Reading an antibody interface, swap by swap

The surface this antibody covers is a helix, the strands beside it and some nearby loops, rich in arginine and lysine with a few acidic and nonpolar side chains among them. It belongs to a bacterial periplasmic or secreted lipoprotein, possibly just one domain of it.

Target: MSISSREAIRKIEADGWYKAGQTGDHIHFKHPTKPGKATIPHPNKDLTIKTIRSIEKQTGVSLR

Starting antibody Fv: VH: EVQLVESGGGLVQPGGSLRLSCAASGFTSSNYEMHWVRQAPGKGLEWVASIVMNKGSASYADSVKGRFTISADTSKNTAYLQMNSLRAEDTAVYYCAREDHGDLNSIGALHYWGQGTLVTVSS VL: DIQMTQSPSSLSASVGDRVTITCRASQSIRYYLAWYQQKPGKAPKLLIYSASTLQSGVPSRFSGSRSGTDFTLTISSLQPEDFATYYCQQYFTDFFTFGQGTKVEIK

A model of the two together, with the target as the first chain:
Amino acid sequence: MSISSREAIRKIEADGWYKAGQTGDHIHFKHPTKPGKATIPHPNKDLTIKTIRSIEKQTGVSLR
Amino acid sequence: EVQLVESGGGLVQPGGSLRLSCAASGFTSSNYEMHWVRQAPGKGLEWVASIVMNKGSASYADSVKGRFTISADTSKNTAYLQMNSLRAEDTAVYYCAREDHGDLNSIGALHYWGQGTLVTVSS
Amino acid sequence: DIQMTQSPSSLSASVGDRVTITCRASQSIRYYLAWYQQKPGKAPKLLIYSASTLQSGVPSRFSGSRSGTDFTLTISSLQPEDFATYYCQQYFTDFFTFGQGTKVEIK
């Protein structure tokens, strides 16, 4: 299963996550009612399974 | 300052090949996407391909997939479009373009464009 | 593929007129839409991104709006330098697509 950072960003933004900052190529996201932050490396056309799992854990959003 | 310059356009016969170059200057990072967008004479804009400069991964429009290859040389801050098996419908001005890396809200919009290079595919 | 359908294909208007151009996406693209201006012999220039955010240096007479999958570019008071072709573009997916373009001619 392959997913781009653009697809990942679109999916978590649909759940209400918003861009809150950036460190290098890492975009940081917050949610108005969910705790913590999520981080997505962008641009990246082919996220690793480890990165996908990390984003899913951070956000509770299924990326596939 | 910030500048994109395309080169490599010209006249080629159907079935031929050309390699386009897009040299970038004035940018401080290779962590961005470079895009090729073409415009046939008197027609609209058509996205062709993109590459993540520092990772080398690429996306292609269906109309060019299997015939065109986008690549990057980060040491020269240059993207390339290798065009093979050219057809008359590939005749166009080819622009390179890129996103603005520093604006979180503009990621995906094409802020910087080169001047374009003309490719003519004619018998 | 996400199709972007632009209308009208061309229009004529007088200096000072309010001009509107519409673009419709074949599926939801949320706010991931940009507008470009292109003058003859020149590269496109970004006007608006995120459907309604004005790019730095673009005159305030340009504005964008969204209603569902329908997007509108408005020029509140047309100026002579606004004679150009305008394109919308979705960047919701990794496969960008443009509208067909709208040519604006000054009467």

Every binding label here rests on an assessment of predicted structures, so neither structures nor outcomes are measured. Numbering runs sequentially along each chain. Each variant is made from the best design so far, the incumbent, and its swaps are dropped unless it takes over.

We begin with heavy-chain S59N, where the serine hydrogen-bonds to and rests against target K45. From what the model says, the swap likely has no effect on binding. Asparagine keeps both interactions, so either small polar group seems to serve.

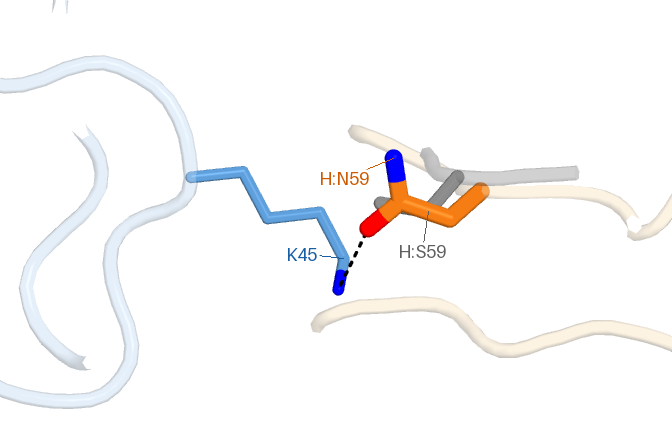
Heavy-chain S59N beside target K45, with the old side chain gray, the new one orange and target residues blue. Throughout, dashed lines are the polar contacts of just the one model drawn; the text follows the consensus of the predictions, so the two can differ.

Heavy-chain I51V+G108L replaces residues that only graze target K45 and R6, respectively. Predicted affinity falls. The leucine reaches target R6, I9 and H42, but light-chain Y32 and Y91 lose hydrogen bonds to target R10. Its bulk may disturb its neighbors, though the valine could also be responsible.

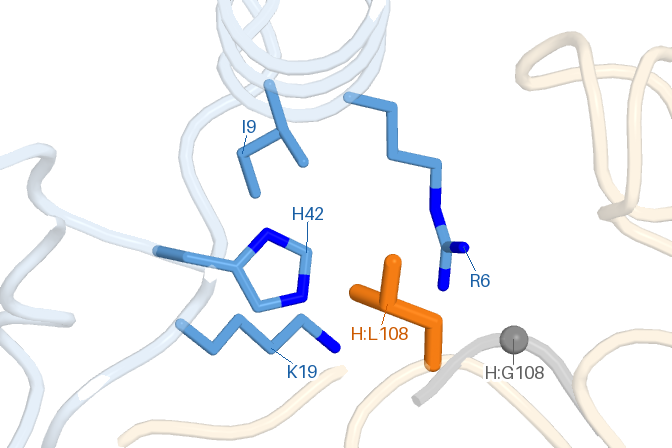
Heavy-chain G108L with target R6, I9, K19 and H42.

Light-chain Y32G removes a tyrosine that lies against target R10 and hydrogen-bonds to it and to E13. This variant is predicted to be the far weaker binder. The model cannot place it reliably, which suggests that the ring and hydroxyl help anchor the antibody on the helix.

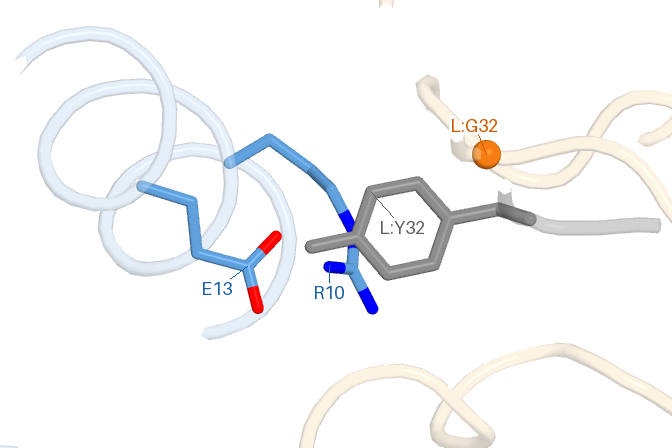
Light-chain Y32G with target R10 and E13.

In heavy-chain D103G+L104S, the aspartate has no stable partner, while the leucine covers target K19, G21, Q22 and I27. The model says the pair likely enhances binding, making it the incumbent. Both new residues merely brush target K19, but heavy-chain I107 gains a backbone hydrogen bond to target R10, and light-chain R30 meets target A14. Smaller residues may let this loop, CDR-H3, settle better.

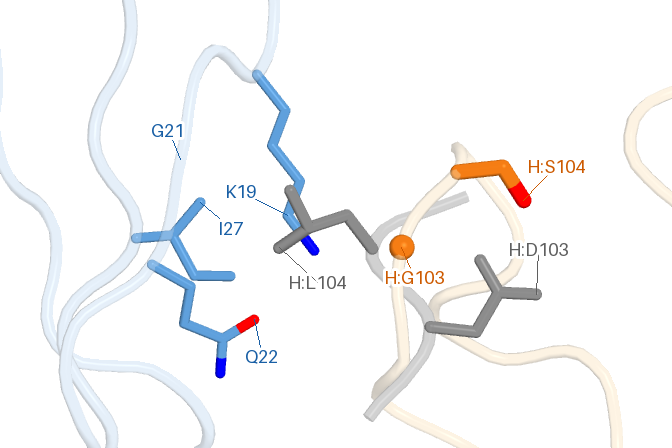
Heavy-chain D103G+L104S with target K19, G21, Q22 and I27.

Heavy-chain S50P+I107T with light-chain R30I alters a hydrogen bond to target K45, contacts with R10 and H42, and packing on A14, in that order. Predicted affinity falls steeply. No reliable binding arrangement emerges. Proline cannot supply serine's hydroxyl, but any of the swaps could be at fault.

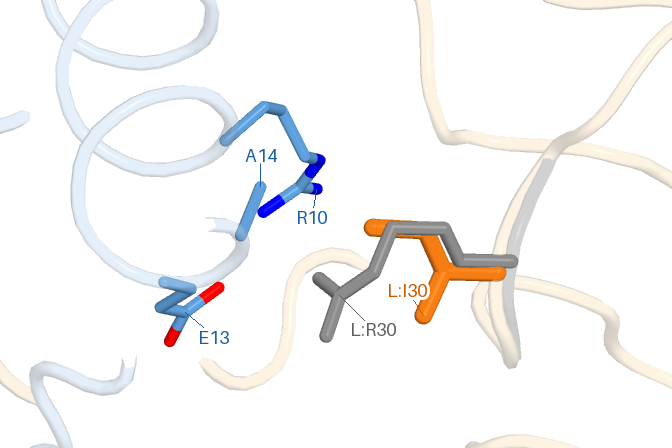
Light-chain R30I, overlaid on the incumbent's pose, with target R10, E13 and A14.

Next comes heavy-chain N105S with light-chain F92Y. The asparagine has no steady contact, while the phenylalanine packs against target R10 and hydrogen-bonds to it through the backbone. The variant is computed to be neither stronger nor weaker. Tyrosine repeats those interactions and serine stays unengaged, which probably explains the tie.

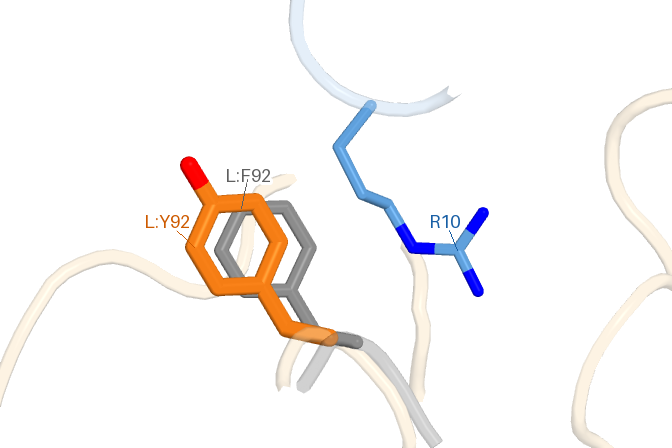
Light-chain F92Y against target R10.

Heavy-chain N105S with light-chain T53N+F92Y repeats that pair and adds a swap at a threonine with no target partner. By the model's account, binding is likely unaffected. The new asparagine finds no partner either, so this position seems peripheral.

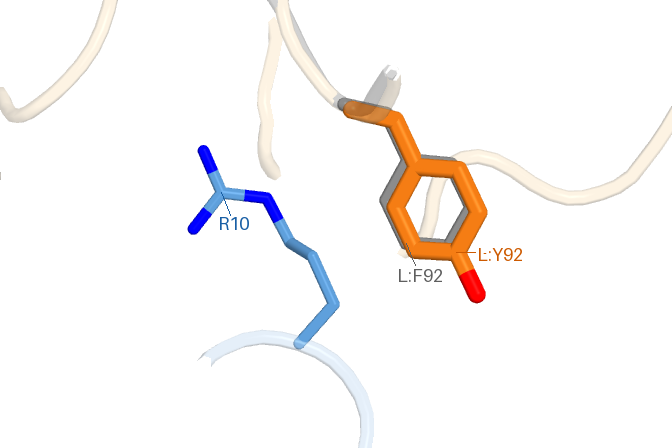
Light-chain F92Y in this variant, with target R10.

Heavy-chain N31Y+S57E with light-chain F92D changes residues lying against target D25, K45 and R10, respectively. Predicted affinity holds steady. The tyrosine extends to target G24, the glutamate hydrogen-bonds to the K45 backbone, and the aspartate trades packing on R10 for a salt bridge. Gains and losses may cancel.

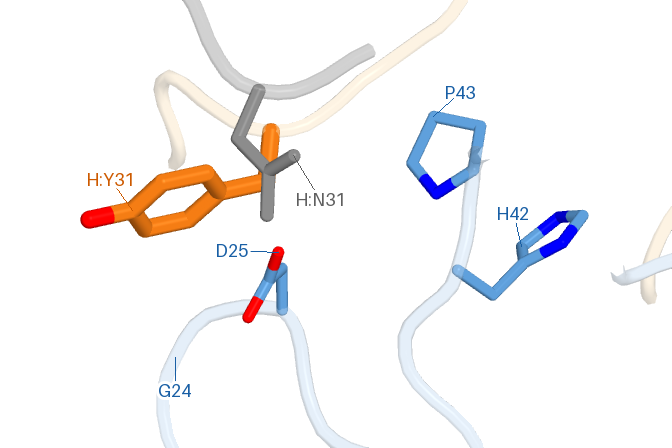
Heavy-chain N31Y with target G24, D25, H42 and P43.

Consider heavy-chain V52A+G103Y with light-chain Y32W. The valine sits against target P43 and K45, the glycine skims K19, and the tyrosine engages R10 and E13. The variant is modelled as the weaker binder. Alanine loses target K45, the new tyrosine finds no partner, and tryptophan keeps R10 but loses the hydrogen bond to E13. These losses plausibly outweigh hydrogen bonds gained elsewhere.

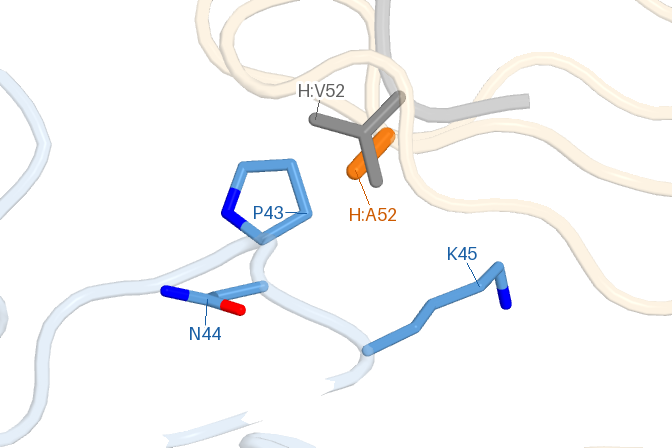
Heavy-chain V52A with target P43, N44 and K45.

Heavy-chain G108D replaces the glycine that grazes target R6. From what the model says, it likely enhances binding, and it becomes the incumbent. The aspartate makes no steady contact itself. Instead, heavy-chain S106 now packs against target I9 and F29 and hydrogen-bonds to E13, while heavy-chain I107 gives up target R10 and H42. The benefit seems indirect, through a repositioned loop.

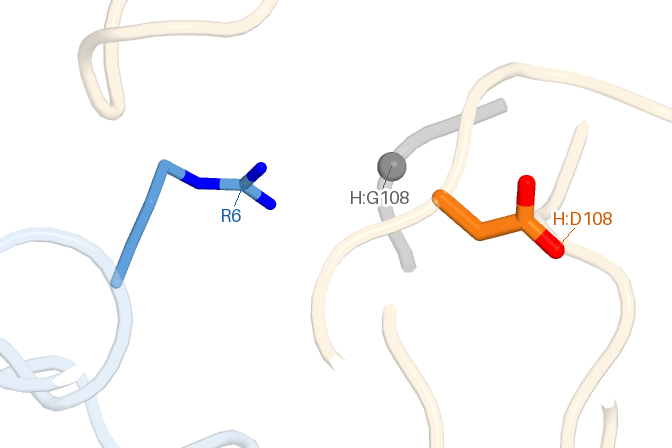
Heavy-chain G108D near target R6.

In heavy-chain D100N+N105S with light-chain F92Y, the aspartate is unengaged, the asparagine brushes target K19, and the phenylalanine holds R10. Predicted affinity rises, and this variant takes over. The serine's backbone hydrogen-bonds to target K19, the tyrosine adds a hydrogen bond to R10, and heavy-chain N100 stays unengaged. Since N105S and F92Y together were neutral earlier, the gain may depend on D100N, on the repositioned loop, or on both.

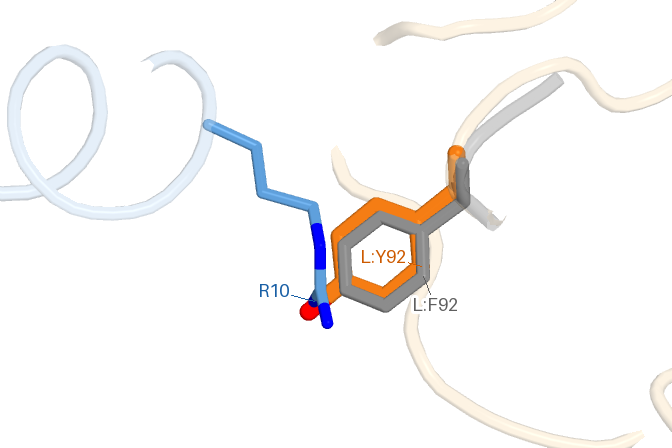
Light-chain F92Y beside target R10.

Light-chain Y91D replaces a tyrosine whose backbone hydrogen-bonds to target R6. The variant is expected to be the much weaker binder. That bond moves to target R10 and heavy-chain D108 gains salt bridges to both arginines, but heavy-chain S106 loses target I9, E13 and F29. The ring may brace CDR-H3, a role the new charge pairs apparently cannot replace.

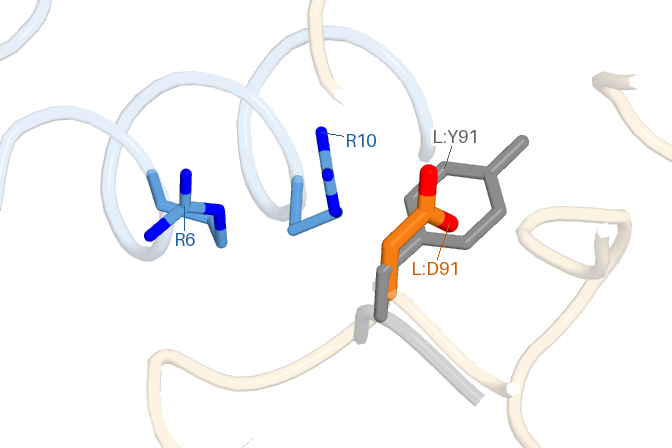
Light-chain Y91D with target R6 and R10.

Heavy-chain A58T changes a residue at the fringe of target K45. The model indicates that it likely leaves binding unchanged. Threonine stays at the fringe. Light-chain D94 gains a salt bridge to target K45 while heavy-chain H101 leaves target H42, perhaps an even trade.

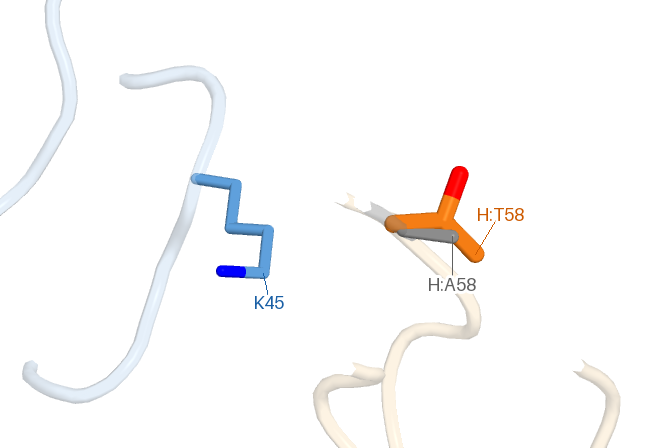
Heavy-chain A58T near target K45.

In heavy-chain E33G+I107V with light-chain R30K, the glutamate forms a salt bridge with target R6 and touches P43, the isoleucine lies against R6 and I9, and the arginine meets A14. Predicted affinity drops sharply. The complex can no longer be modelled with confidence. The missing salt bridge is the natural suspect, though it is not tested alone.

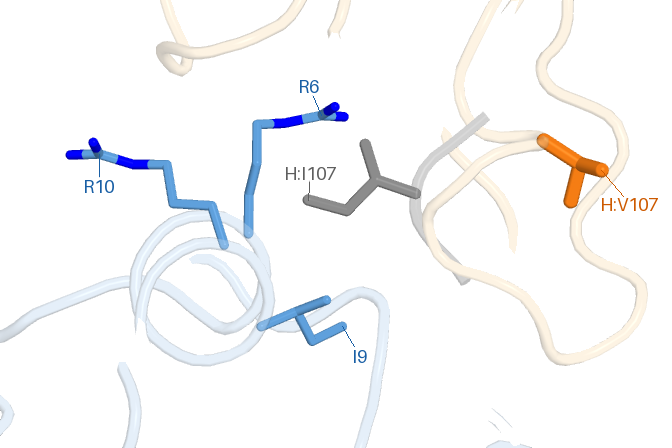
Heavy-chain I107V, overlaid on the incumbent's pose, with target R6, I9 and R10.

Heavy-chain A58W with light-chain R30I+Y92D changes residues that respectively skim target K45, meet A14 and grip R10. The variant is computed to be the far weaker binder. Tryptophan stays marginal, isoleucine adds packing on target R10, and aspartate replaces the hydrogen bonds to R10 with a salt bridge. Heavy-chain S106 also loses target I9. Aspartate was tolerated here in an earlier combination, so the cause is unclear.

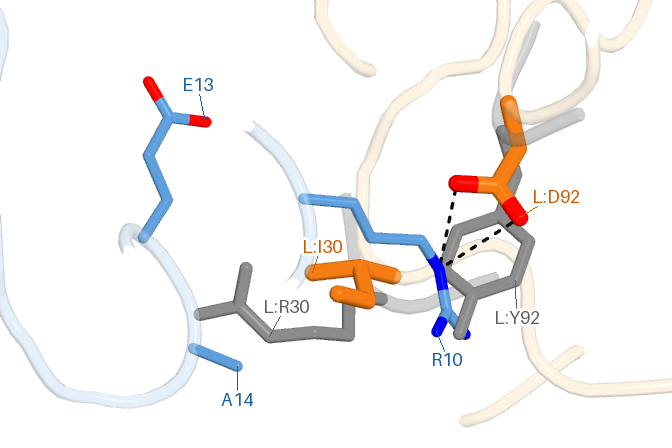
Light-chain R30I+Y92D with target R10, E13 and A14.

Heavy-chain S106N enlarges a serine that nestles among target I9, K19, I27 and F29 and hydrogen-bonds to E13. From what the model says, it likely diminishes binding greatly. Asparagine only grazes target E13 and K19, and heavy-chain G103 and S105 lose their backbone hydrogen bonds to K19. The amide is probably too large for the niche and pushes the loop out.

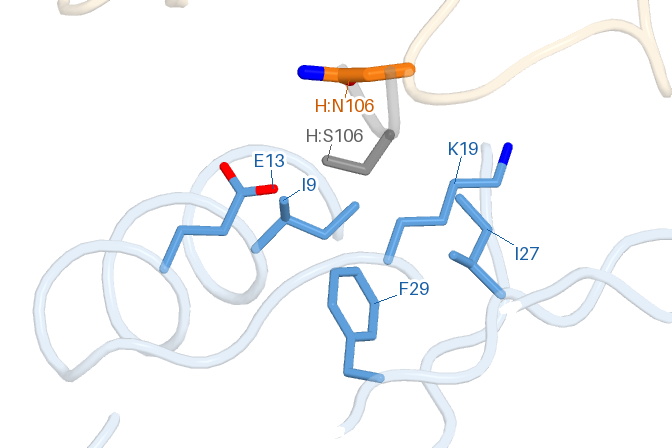
Heavy-chain S106N with target I9, E13, K19, I27 and F29.

Heavy-chain E99L+S104K replaces residues in slight contact with target P43 and K19, respectively. Predicted affinity falls. The new residues hardly engage, and heavy-chain S106 slips off target I9. Added positive charge may suit this basic surface poorly, but the contacts do not settle it.

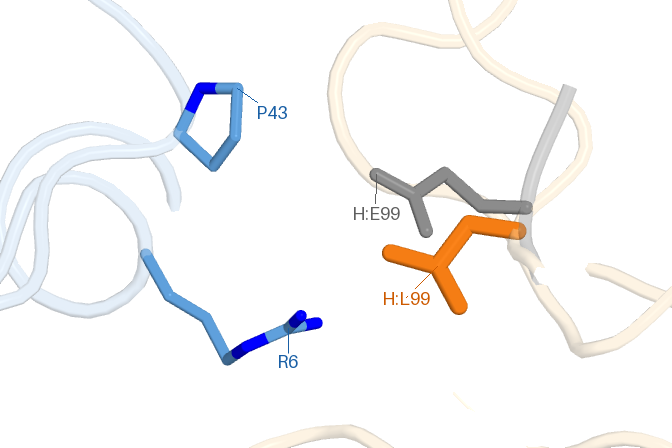
Heavy-chain E99L with target R6 and P43.

The best design overall carries heavy-chain D100N+D103G+L104S+N105S+G108D and light-chain F92Y. It is predicted to bind far better than the start, with a confidently modelled interface.

Final design: VH: EVQLVESGGGLVQPGGSLRLSCAASGFTSSNYEMHWVRQAPGKGLEWVASIVMNKGSASYADSVKGRFTISADTSKNTAYLQMNSLRAEDTAVYYCARENHGGSSSIDALHYWGQGTLVTVSS VL: DIQMTQSPSSLSASVGDRVTITCRASQSIRYYLAWYQQKPGKAPKLLIYSASTLQSGVPSRFSGSRSGTDFTLTISSLQPEDFATYYCQQYYTDFFTFGQGTKVEIK

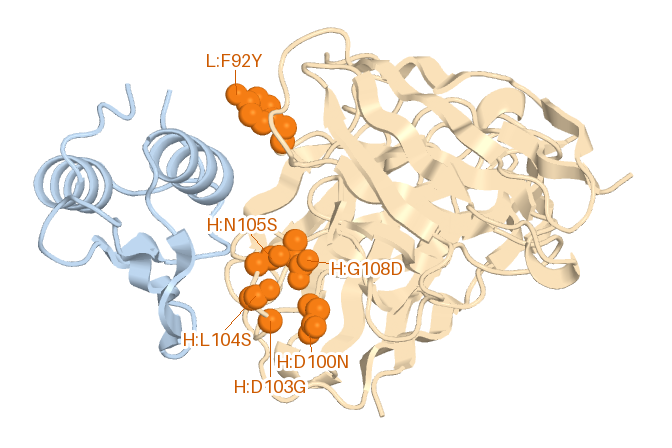
The final complex, with the target pale blue, the antibody pale orange and the changed side chains as orange spheres.

The predictions favor a compact CDR-H3, with serine at heavy-chain 106 fitted among target I9, I27 and F29, and the neighboring backbone hydrogen-bonded to target K19. Aspartate at heavy-chain 108 appears to support this arrangement. They also favor tyrosine at light-chain 32, engaging target R10 and E13, and at light-chain 91. Light-chain 92 meets target R10 and is more tolerant, with tyrosine in the best design.

That design also keeps acidic heavy-chain E33 and light-chain D94 against target R6, and nonpolar heavy-chain V52 and the small polar heavy-chain S50 and S59 around target K45. The predictions argue against enlarging heavy-chain S106, removing the ring of light-chain Y32 or Y91, and assuming that another salt bridge will pay for lost fit.